Biochemist: A lone tryptophan sits in the site we are considering on a Pseudomonas protein, the antitoxin Xre/MbcA/ParS-like toxin-binding domain-containing protein.

The target sequence is: MPLGYDPNAPKQAVNLLVNGDLLDRAAAIDLNLSAVLENAIAEAVAQSHECEQGLEESRDAILDESVDQIDPNVLTAAIGVFGGATQAKKWLTTPARALGNKRPAEANIEQVMDLIGRIEHGFGA

The starting design, a 64-residue minibinder with two helices, is: SDYMKMAMIMELRRLIRMTNRRIAMLKRLYARTGDQEIARMIQAVSSINSAYNERLFELVNELF

This is the structural model for those sequences.
Amino acid sequence: MPLGYDPNAPKQAVNLLVNGDLLDRAAAIDLNLSAVLENAIAEAVAQSHECEQGLEESRDAILDESVDQIDPNVLTAAIGVFGGATQAKKWLTTPARALGNKRPAEANIEQVMDLIGRIEHGFGA
Amino acid sequence: SDYMKMAMIMELRRLIRMTNRRIAMLKRLYARTGDQEIARMIQAVSSINSAYNERLFELVNELF
Repeated sequence: MPLGYDPNAPKQAVNLLVNGDLLDRAAAIDLNLSAVLENAIAEAVAQSHECEQGLEESRDAILDESVDQIDPNVLTAAIGVFGGATQAKKWLTTPARALGNKRPAEANIEQVMDLIGRIEHGFGA
Repeated sequence: SDYMKMAMIMELRRLIRMTNRRIAMLKRLYARTGDQEIARMIQAVSSINSAYNERLFELVNELF
């Protein structure tokens, strides 16, 4: 499960108390409170699951089929270079000169892994 | 020059890793304490981390 939860599950309302000044500031920048809260909850749940020994991951092959647009090994390597999944995916979808202006997500996987290595290690020199 | 750009890429990656670790630590501390000073520190370090990421992306695009 790429996100650790089903992002398409039905939304539920929750009642919360939040600092009023913080809410005013959030409104001033048009912040999506529901999105921010969902991300914070997902992050906290993911941290709690690090000690969870889940053995029913036999179904993850089906989930991998649904998100095979980006090779998992390429994504992992790109995350290592850019320090986060968002930044990695931005690079993976931007045409790169070293790949003949192909997007890394759409280029030959071995060429992409070589390019990532060059970025990571400074041309191998 | 390409050498200078590559050196900057390596330094930015180090700074991104360092600031990512600091943000993670500060977030854990904020979750336990609710301390508004920690919340401000998280925002400040996150802005710096974001600037590093933007610069890294620019340099990688220029060089590769």

Structural biologist: Every structure and binding effect we discuss is a computed prediction, not a laboratory measurement.

Biochemist: What does Asn53Lys do in the binder's second helix, where the asparagine rests against target Gln87?

Structural biologist: It is predicted to be helpful, and this design becomes the incumbent, on which further mutations are made. Lysine keeps the Gln87 contact and hydrogen-bonds to the backbone of target Gly83, probably thanks to its longer reach.

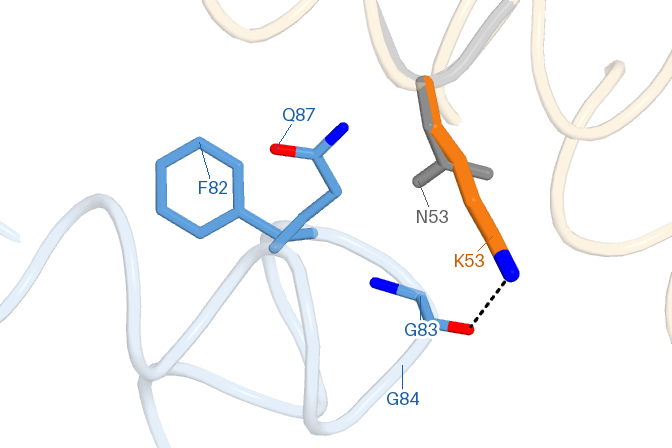
Asn53Lys, with the old side chain gray, the new one orange, and target residues including Gly83 and Gln87 blue. In every panel, a dashed line is a polar contact in that particular model; the text counts only contacts that most of the models share.

Biochemist: And Ala31Ile, in the first helix, where alanine has no steady target contact?

Structural biologist: It is predicted to be harmless, and the incumbent stays. Isoleucine reaches target Val36, apparently adding little.

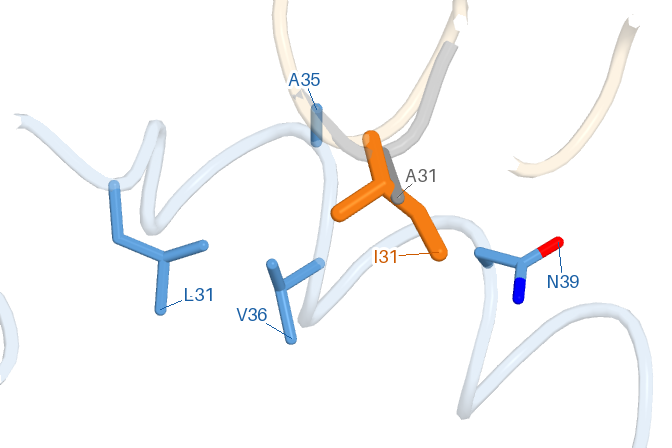
Ala31Ile near target Val36 and Asn39.

Biochemist: Next come Glu54Gln and Val60Trp. The glutamate bonds with target Gln87 and Lys90, while the valine nestles against target Phe82 and Ile119.

Structural biologist: The pair is a large predicted loss, with no reliable placement of the binder. Tryptophan may be too bulky, and glutamine cannot keep the salt bridge to Lys90; either could be responsible.

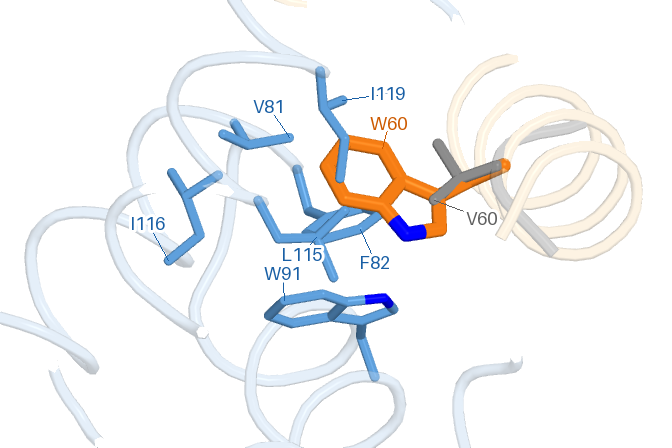
Val60Trp overlaid near target Phe82, Trp91 and Ile119.

Biochemist: What about Glu62Ala with Phe64Leu? The glutamate's backbone bonds to target Arg97, and the terminal phenylalanine lies against target Leu115, Arg118, Ile119 and the tail from Phe123 onward.

Structural biologist: This design is predicted to bind far more weakly. Backbone bonds survive, but the binder shifts, and leucine's packing covers only Leu115 and Ile119. Losing the broad ring is a plausible cause, though the trial doesn't isolate it.

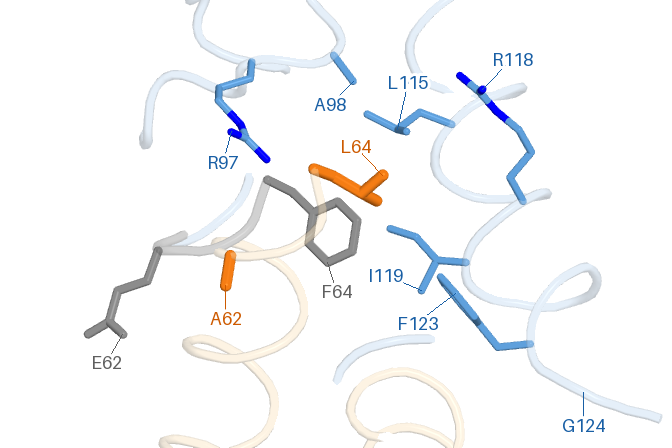
Phe64Leu and Glu62Ala near target Arg97, Leu115 and Ile119.

Biochemist: And Ser47Glu with Glu62Asp, both in the second helix? The serine has no steady partner, and the glutamate has that Arg97 bond.

Structural biologist: That is a predicted gain, and both mutations join the incumbent. Binder Glu47 finds no lasting contact and Asp62 keeps the same bond, so the contacts don't explain it.

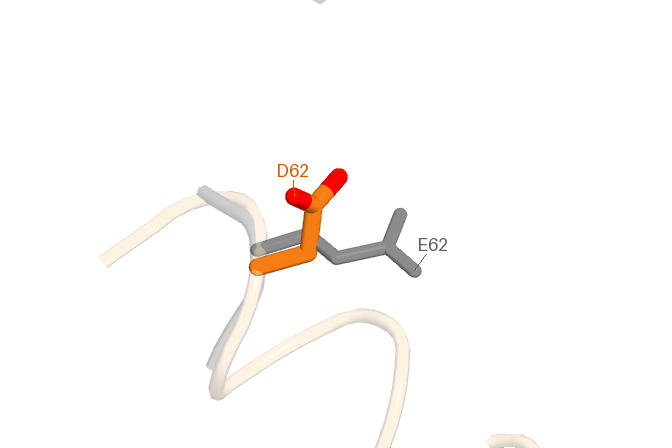
Glu62Asp, with no target residue near enough to draw.

Biochemist: Suppose Lys53Asn and Asp62Glu restore two starting residues. The lysine now leans on target Gln87, and the aspartate's backbone bonds to Arg97.

Structural biologist: Together they are predicted to be very harmful. Both contacts persist, leaving the cause unclear.

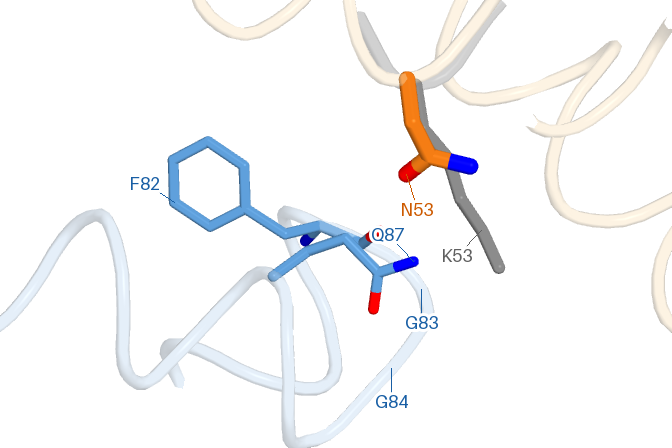
Lys53Asn near target Gly83 and Gln87.

Biochemist: How does Leu63Tyr fare at the end of the second helix, where leucine only grazes target Arg97?

Structural biologist: It brings a large predicted loss. Tyrosine makes no steady target contact, and the interface offers no clear explanation.

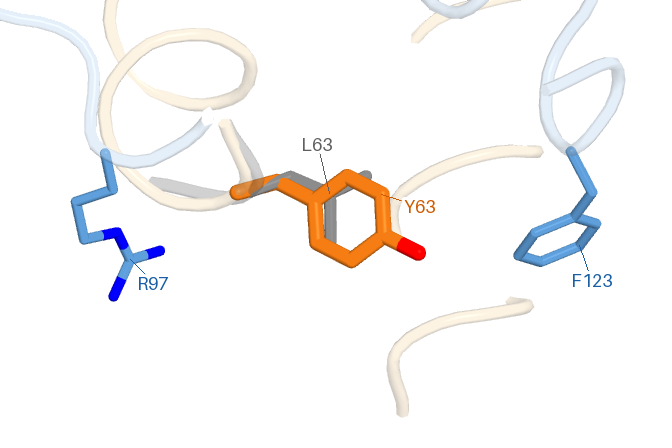
Leu63Tyr near target Arg97 and Phe123.

Biochemist: What of Phe64Glu? The ring covers target Leu115, Arg118 and Ile119, while its backbone pairs with those of Arg97 and Ala98.

Structural biologist: The variant is predicted to bind much more weakly. Glutamate forms a salt bridge with Arg97 but gives up the ring's packing and the backbone pairing. An ion pair seems a poor substitute for burying nonpolar surface.

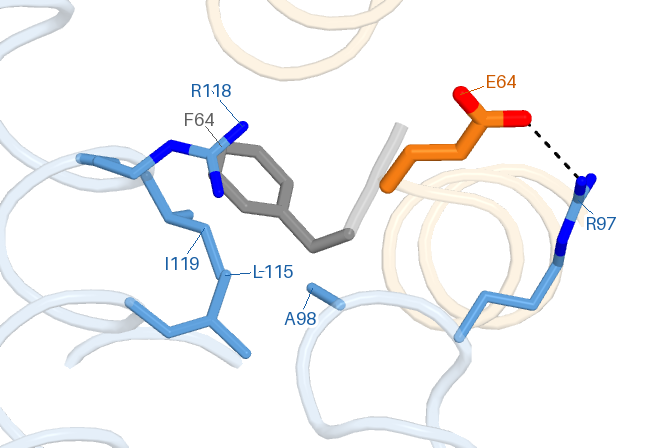
Phe64Glu near target Arg97, Leu115 and Ile119.

Biochemist: And Phe64His, replacing the same ring on the same patch?

Structural biologist: Again the predicted loss is large. Histidine hydrogen-bonds to target Arg97 and, through its backbone, Arg118, but leaves Leu115 and Ile119. The patch appears to need a side chain both large and hydrophobic.

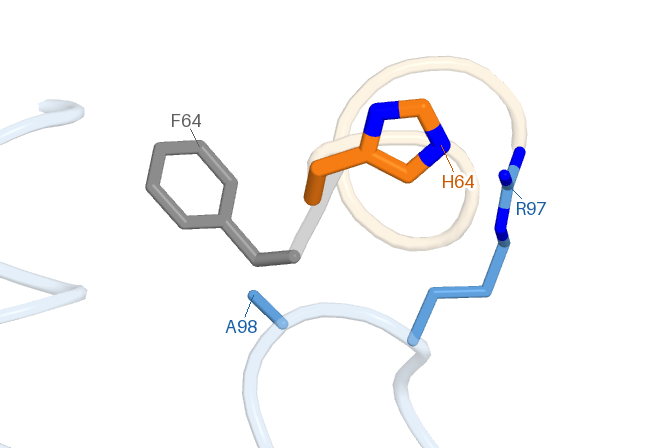
Phe64His near target Arg97 and Ala98.

Biochemist: In the first helix, Ile9Tyr changes a residue that just brushes target Ile119. What follows?

Structural biologist: It is predicted to be very harmful, and no dependable complex emerges. There may be too little room for a long, rigid side chain.

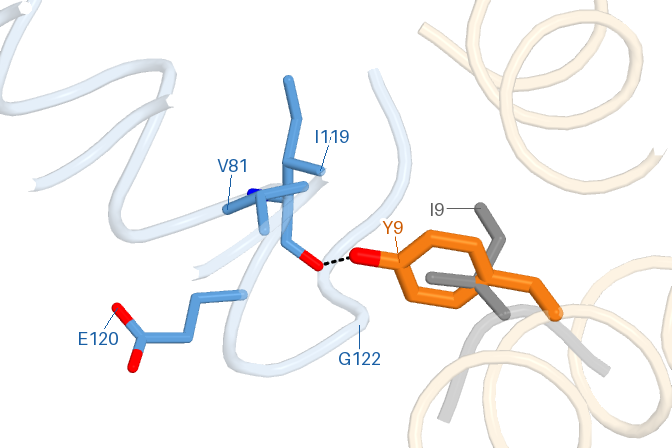
Ile9Tyr near target Ile119 and Glu120.

Biochemist: What about Val60Tyr alone, where valine meets target Phe82 and Ile119?

Structural biologist: That is a large predicted loss, with the binder's position uncertain. Together with the tryptophan trial, it suggests a space that fits a compact side chain but not a big ring.

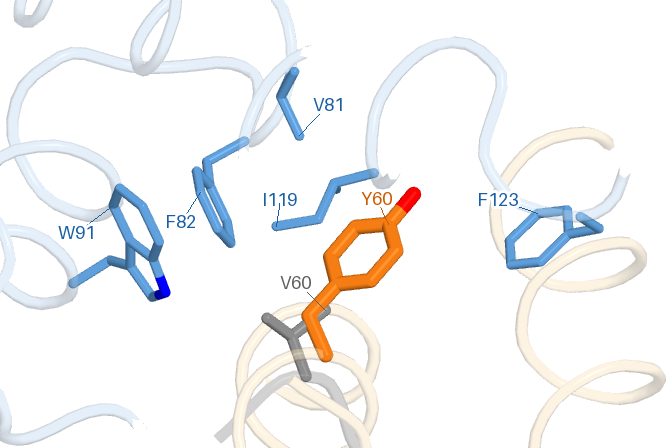
Val60Tyr near target Phe82, Trp91 and Ile119.

Biochemist: Next is Arg13His, in the first helix. Arginine bonds to the backbones of target Gly80, Val81 and Glu120, and lies along that glutamate.

Structural biologist: The design is predicted to bind far more weakly. Histidine touches Val81 and Glu120 but keeps only the Val81 bond, perhaps sacrificing polar contacts without enough nonpolar packing in return.

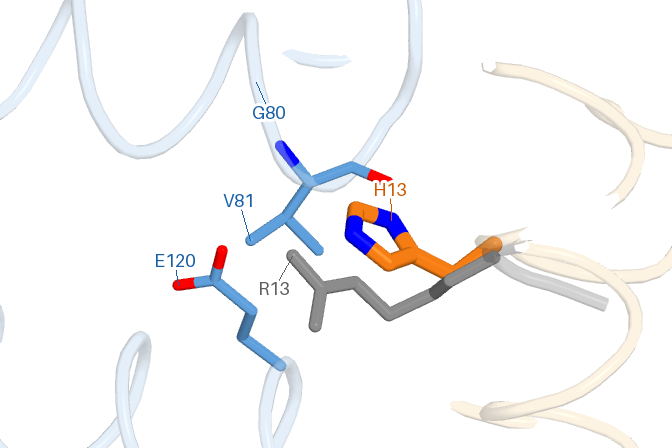
Arg13His near target Gly80, Val81 and Glu120.

Biochemist: And Arg13Ile, replacing that arginine with its same backbone partners?

Structural biologist: This one is predicted to bind more tightly and becomes the incumbent. Isoleucine fits against target Val81, Ile119 and Glu120, while binder Arg17 takes over the Gly80 bond and forms a salt bridge with Glu120. The likely benefit is hydrophobic packing, with a neighbour one turn away supplying the polar contacts.

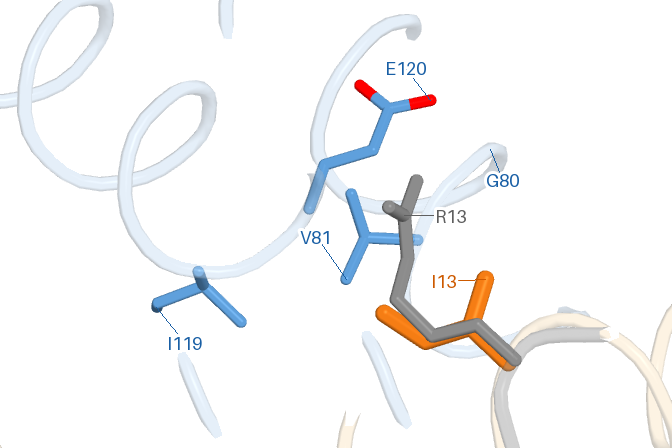
Arg13Ile near target Val81, Ile119 and Glu120.

Biochemist: Ile13Ala shortens that isoleucine, while Ala39Lys changes a second-helix residue touching target Pro7. How do they do together?

Structural biologist: They are predicted to be very harmful, leaving no trustworthy arrangement. Lost packing at binder position 13 or crowding at 39 could each account for it.

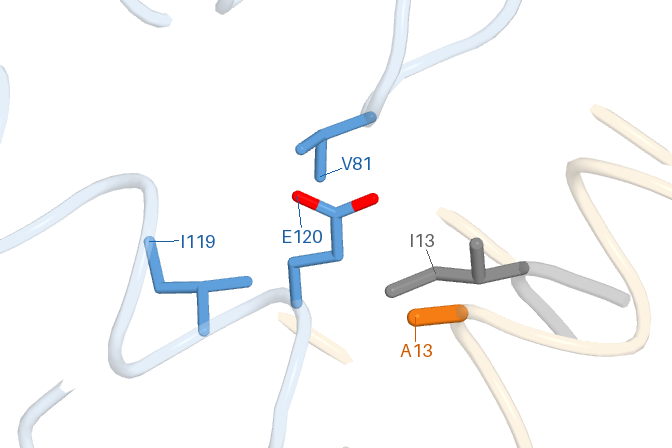
Ile13Ala overlaid near target Val81, Ile119 and Glu120.

Biochemist: What does Gln43Ser do, where the second helix meets target Pro2?

Structural biologist: The prediction is neutral, so glutamine stays. Serine still touches Pro2, suggesting that length matters little here.

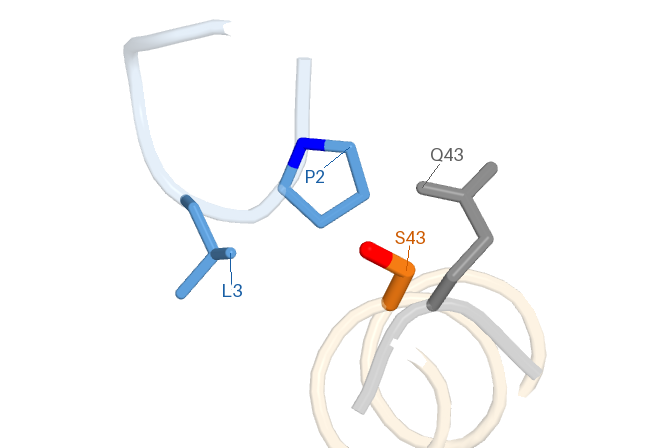
Gln43Ser near target Pro2 and Leu3.

Biochemist: And Tyr30Trp with Gln36Tyr, flanking the turn between the helices? The tyrosine hydrogen-bonds to target Glu38, and the glutamine skims target Pro7, Asn8 and Lys11.

Structural biologist: They are predicted to be harmless, but are not carried forward. Binder Trp30 rests on target Asn39, while Tyr36 picks up Pro7 and the Glu38 bond. Binder Ala39 loses Pro7, so contacts seem mostly to be traded.

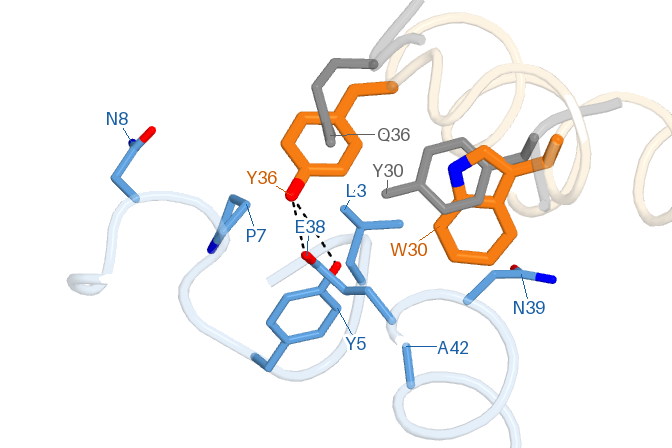
Tyr30Trp and Gln36Tyr near target Pro7, Glu38 and Asn39.

Biochemist: What about Leu56Ala, in the second helix, where leucine presses on target Phe82?

Structural biologist: The predicted loss is large. Alanine has no steady target contact, probably because it is too short to reach the ring.

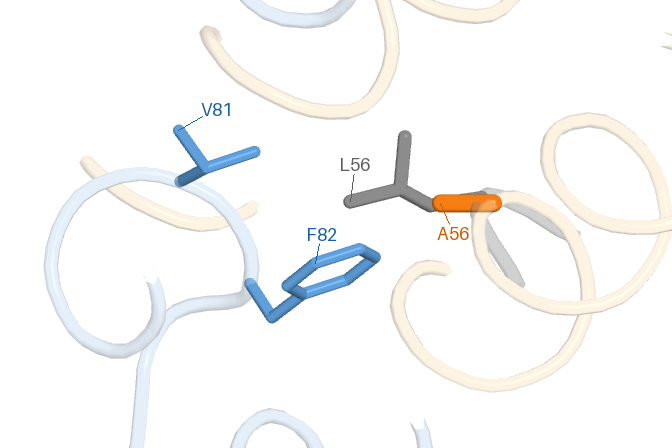
Leu56Ala near target Val81 and Phe82.

Biochemist: Now take Ile13Arg with Gln43Glu. The isoleucine contacts target Val81, Ile119 and Glu120, and the glutamine contacts Pro2.

Structural biologist: The pair is predicted to be harmful. Arginine regains bonds to target Gly80 and Val81, but binder Arg17 loses its Gly80 bond, and Glu43 leaves Pro2. This fits the earlier preference for isoleucine, although the glutamate may contribute.

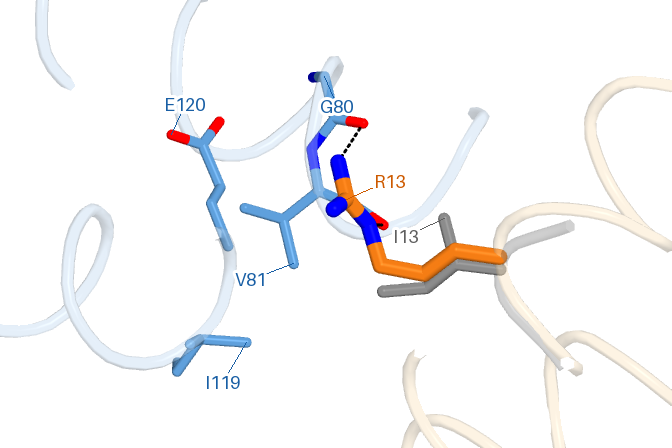
Ile13Arg near target Gly80, Val81 and Glu120.

Biochemist: And Asp62Glu alone, where the aspartate's backbone bonds to target Arg97?

Structural biologist: It is predicted to be harmless, and aspartate stays. The bond persists, as suits a backbone contact. This hints that Ser47Glu and Lys53Asn drove the outcomes of their paired trials, though the surrounding design differs.

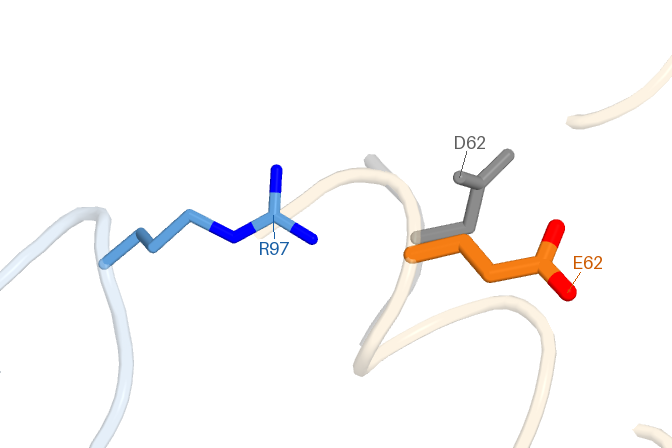
Asp62Glu near target Arg97.

Biochemist: Which design is best overall?

Structural biologist: The incumbent carrying Arg13Ile, Ser47Glu, Asn53Lys and Glu62Asp. It is predicted to bind far more tightly than the start, with a confidently modelled interface.

Its sequence is: SDYMKMAMIMELIRLIRMTNRRIAMLKRLYARTGDQEIARMIQAVSEINSAYKERLFELVNDLF

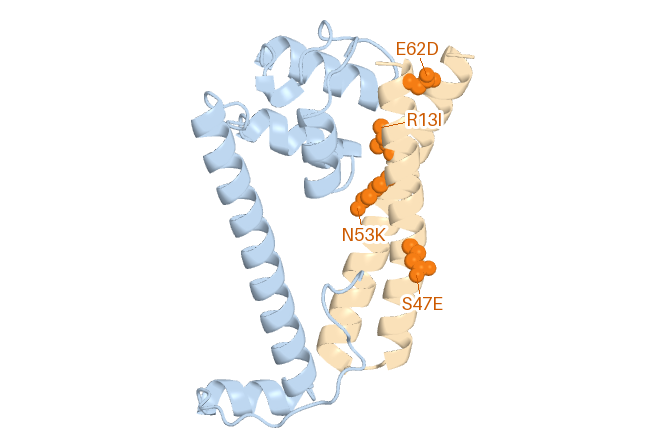
The final complex, with the target pale blue, the binder pale orange, and side chains that differ from the start as orange spheres.

Biochemist: So what does this target want from a binder?

Structural biologist: The predictions favor well-fitted hydrophobic side chains: binder Ile13 against target Val81 and Ile119, Leu56 and a compact Val60 against Phe82, and Phe64 across Leu115, Arg118 and Ile119. Binder Phe57 covers the target's tryptophan, Trp91, though no trial tests it. Around that core, they favor long basic residues, Arg17 and Lys53, reaching the target's backbone.

Binder positions 30, 31, 36, 43 and 62 appear to tolerate some change. The predictions argue against large rings at 9, 60 and 63, histidine at 13, trimming Leu56, and polar replacements for Phe64, even ones that add hydrogen bonds or a salt bridge.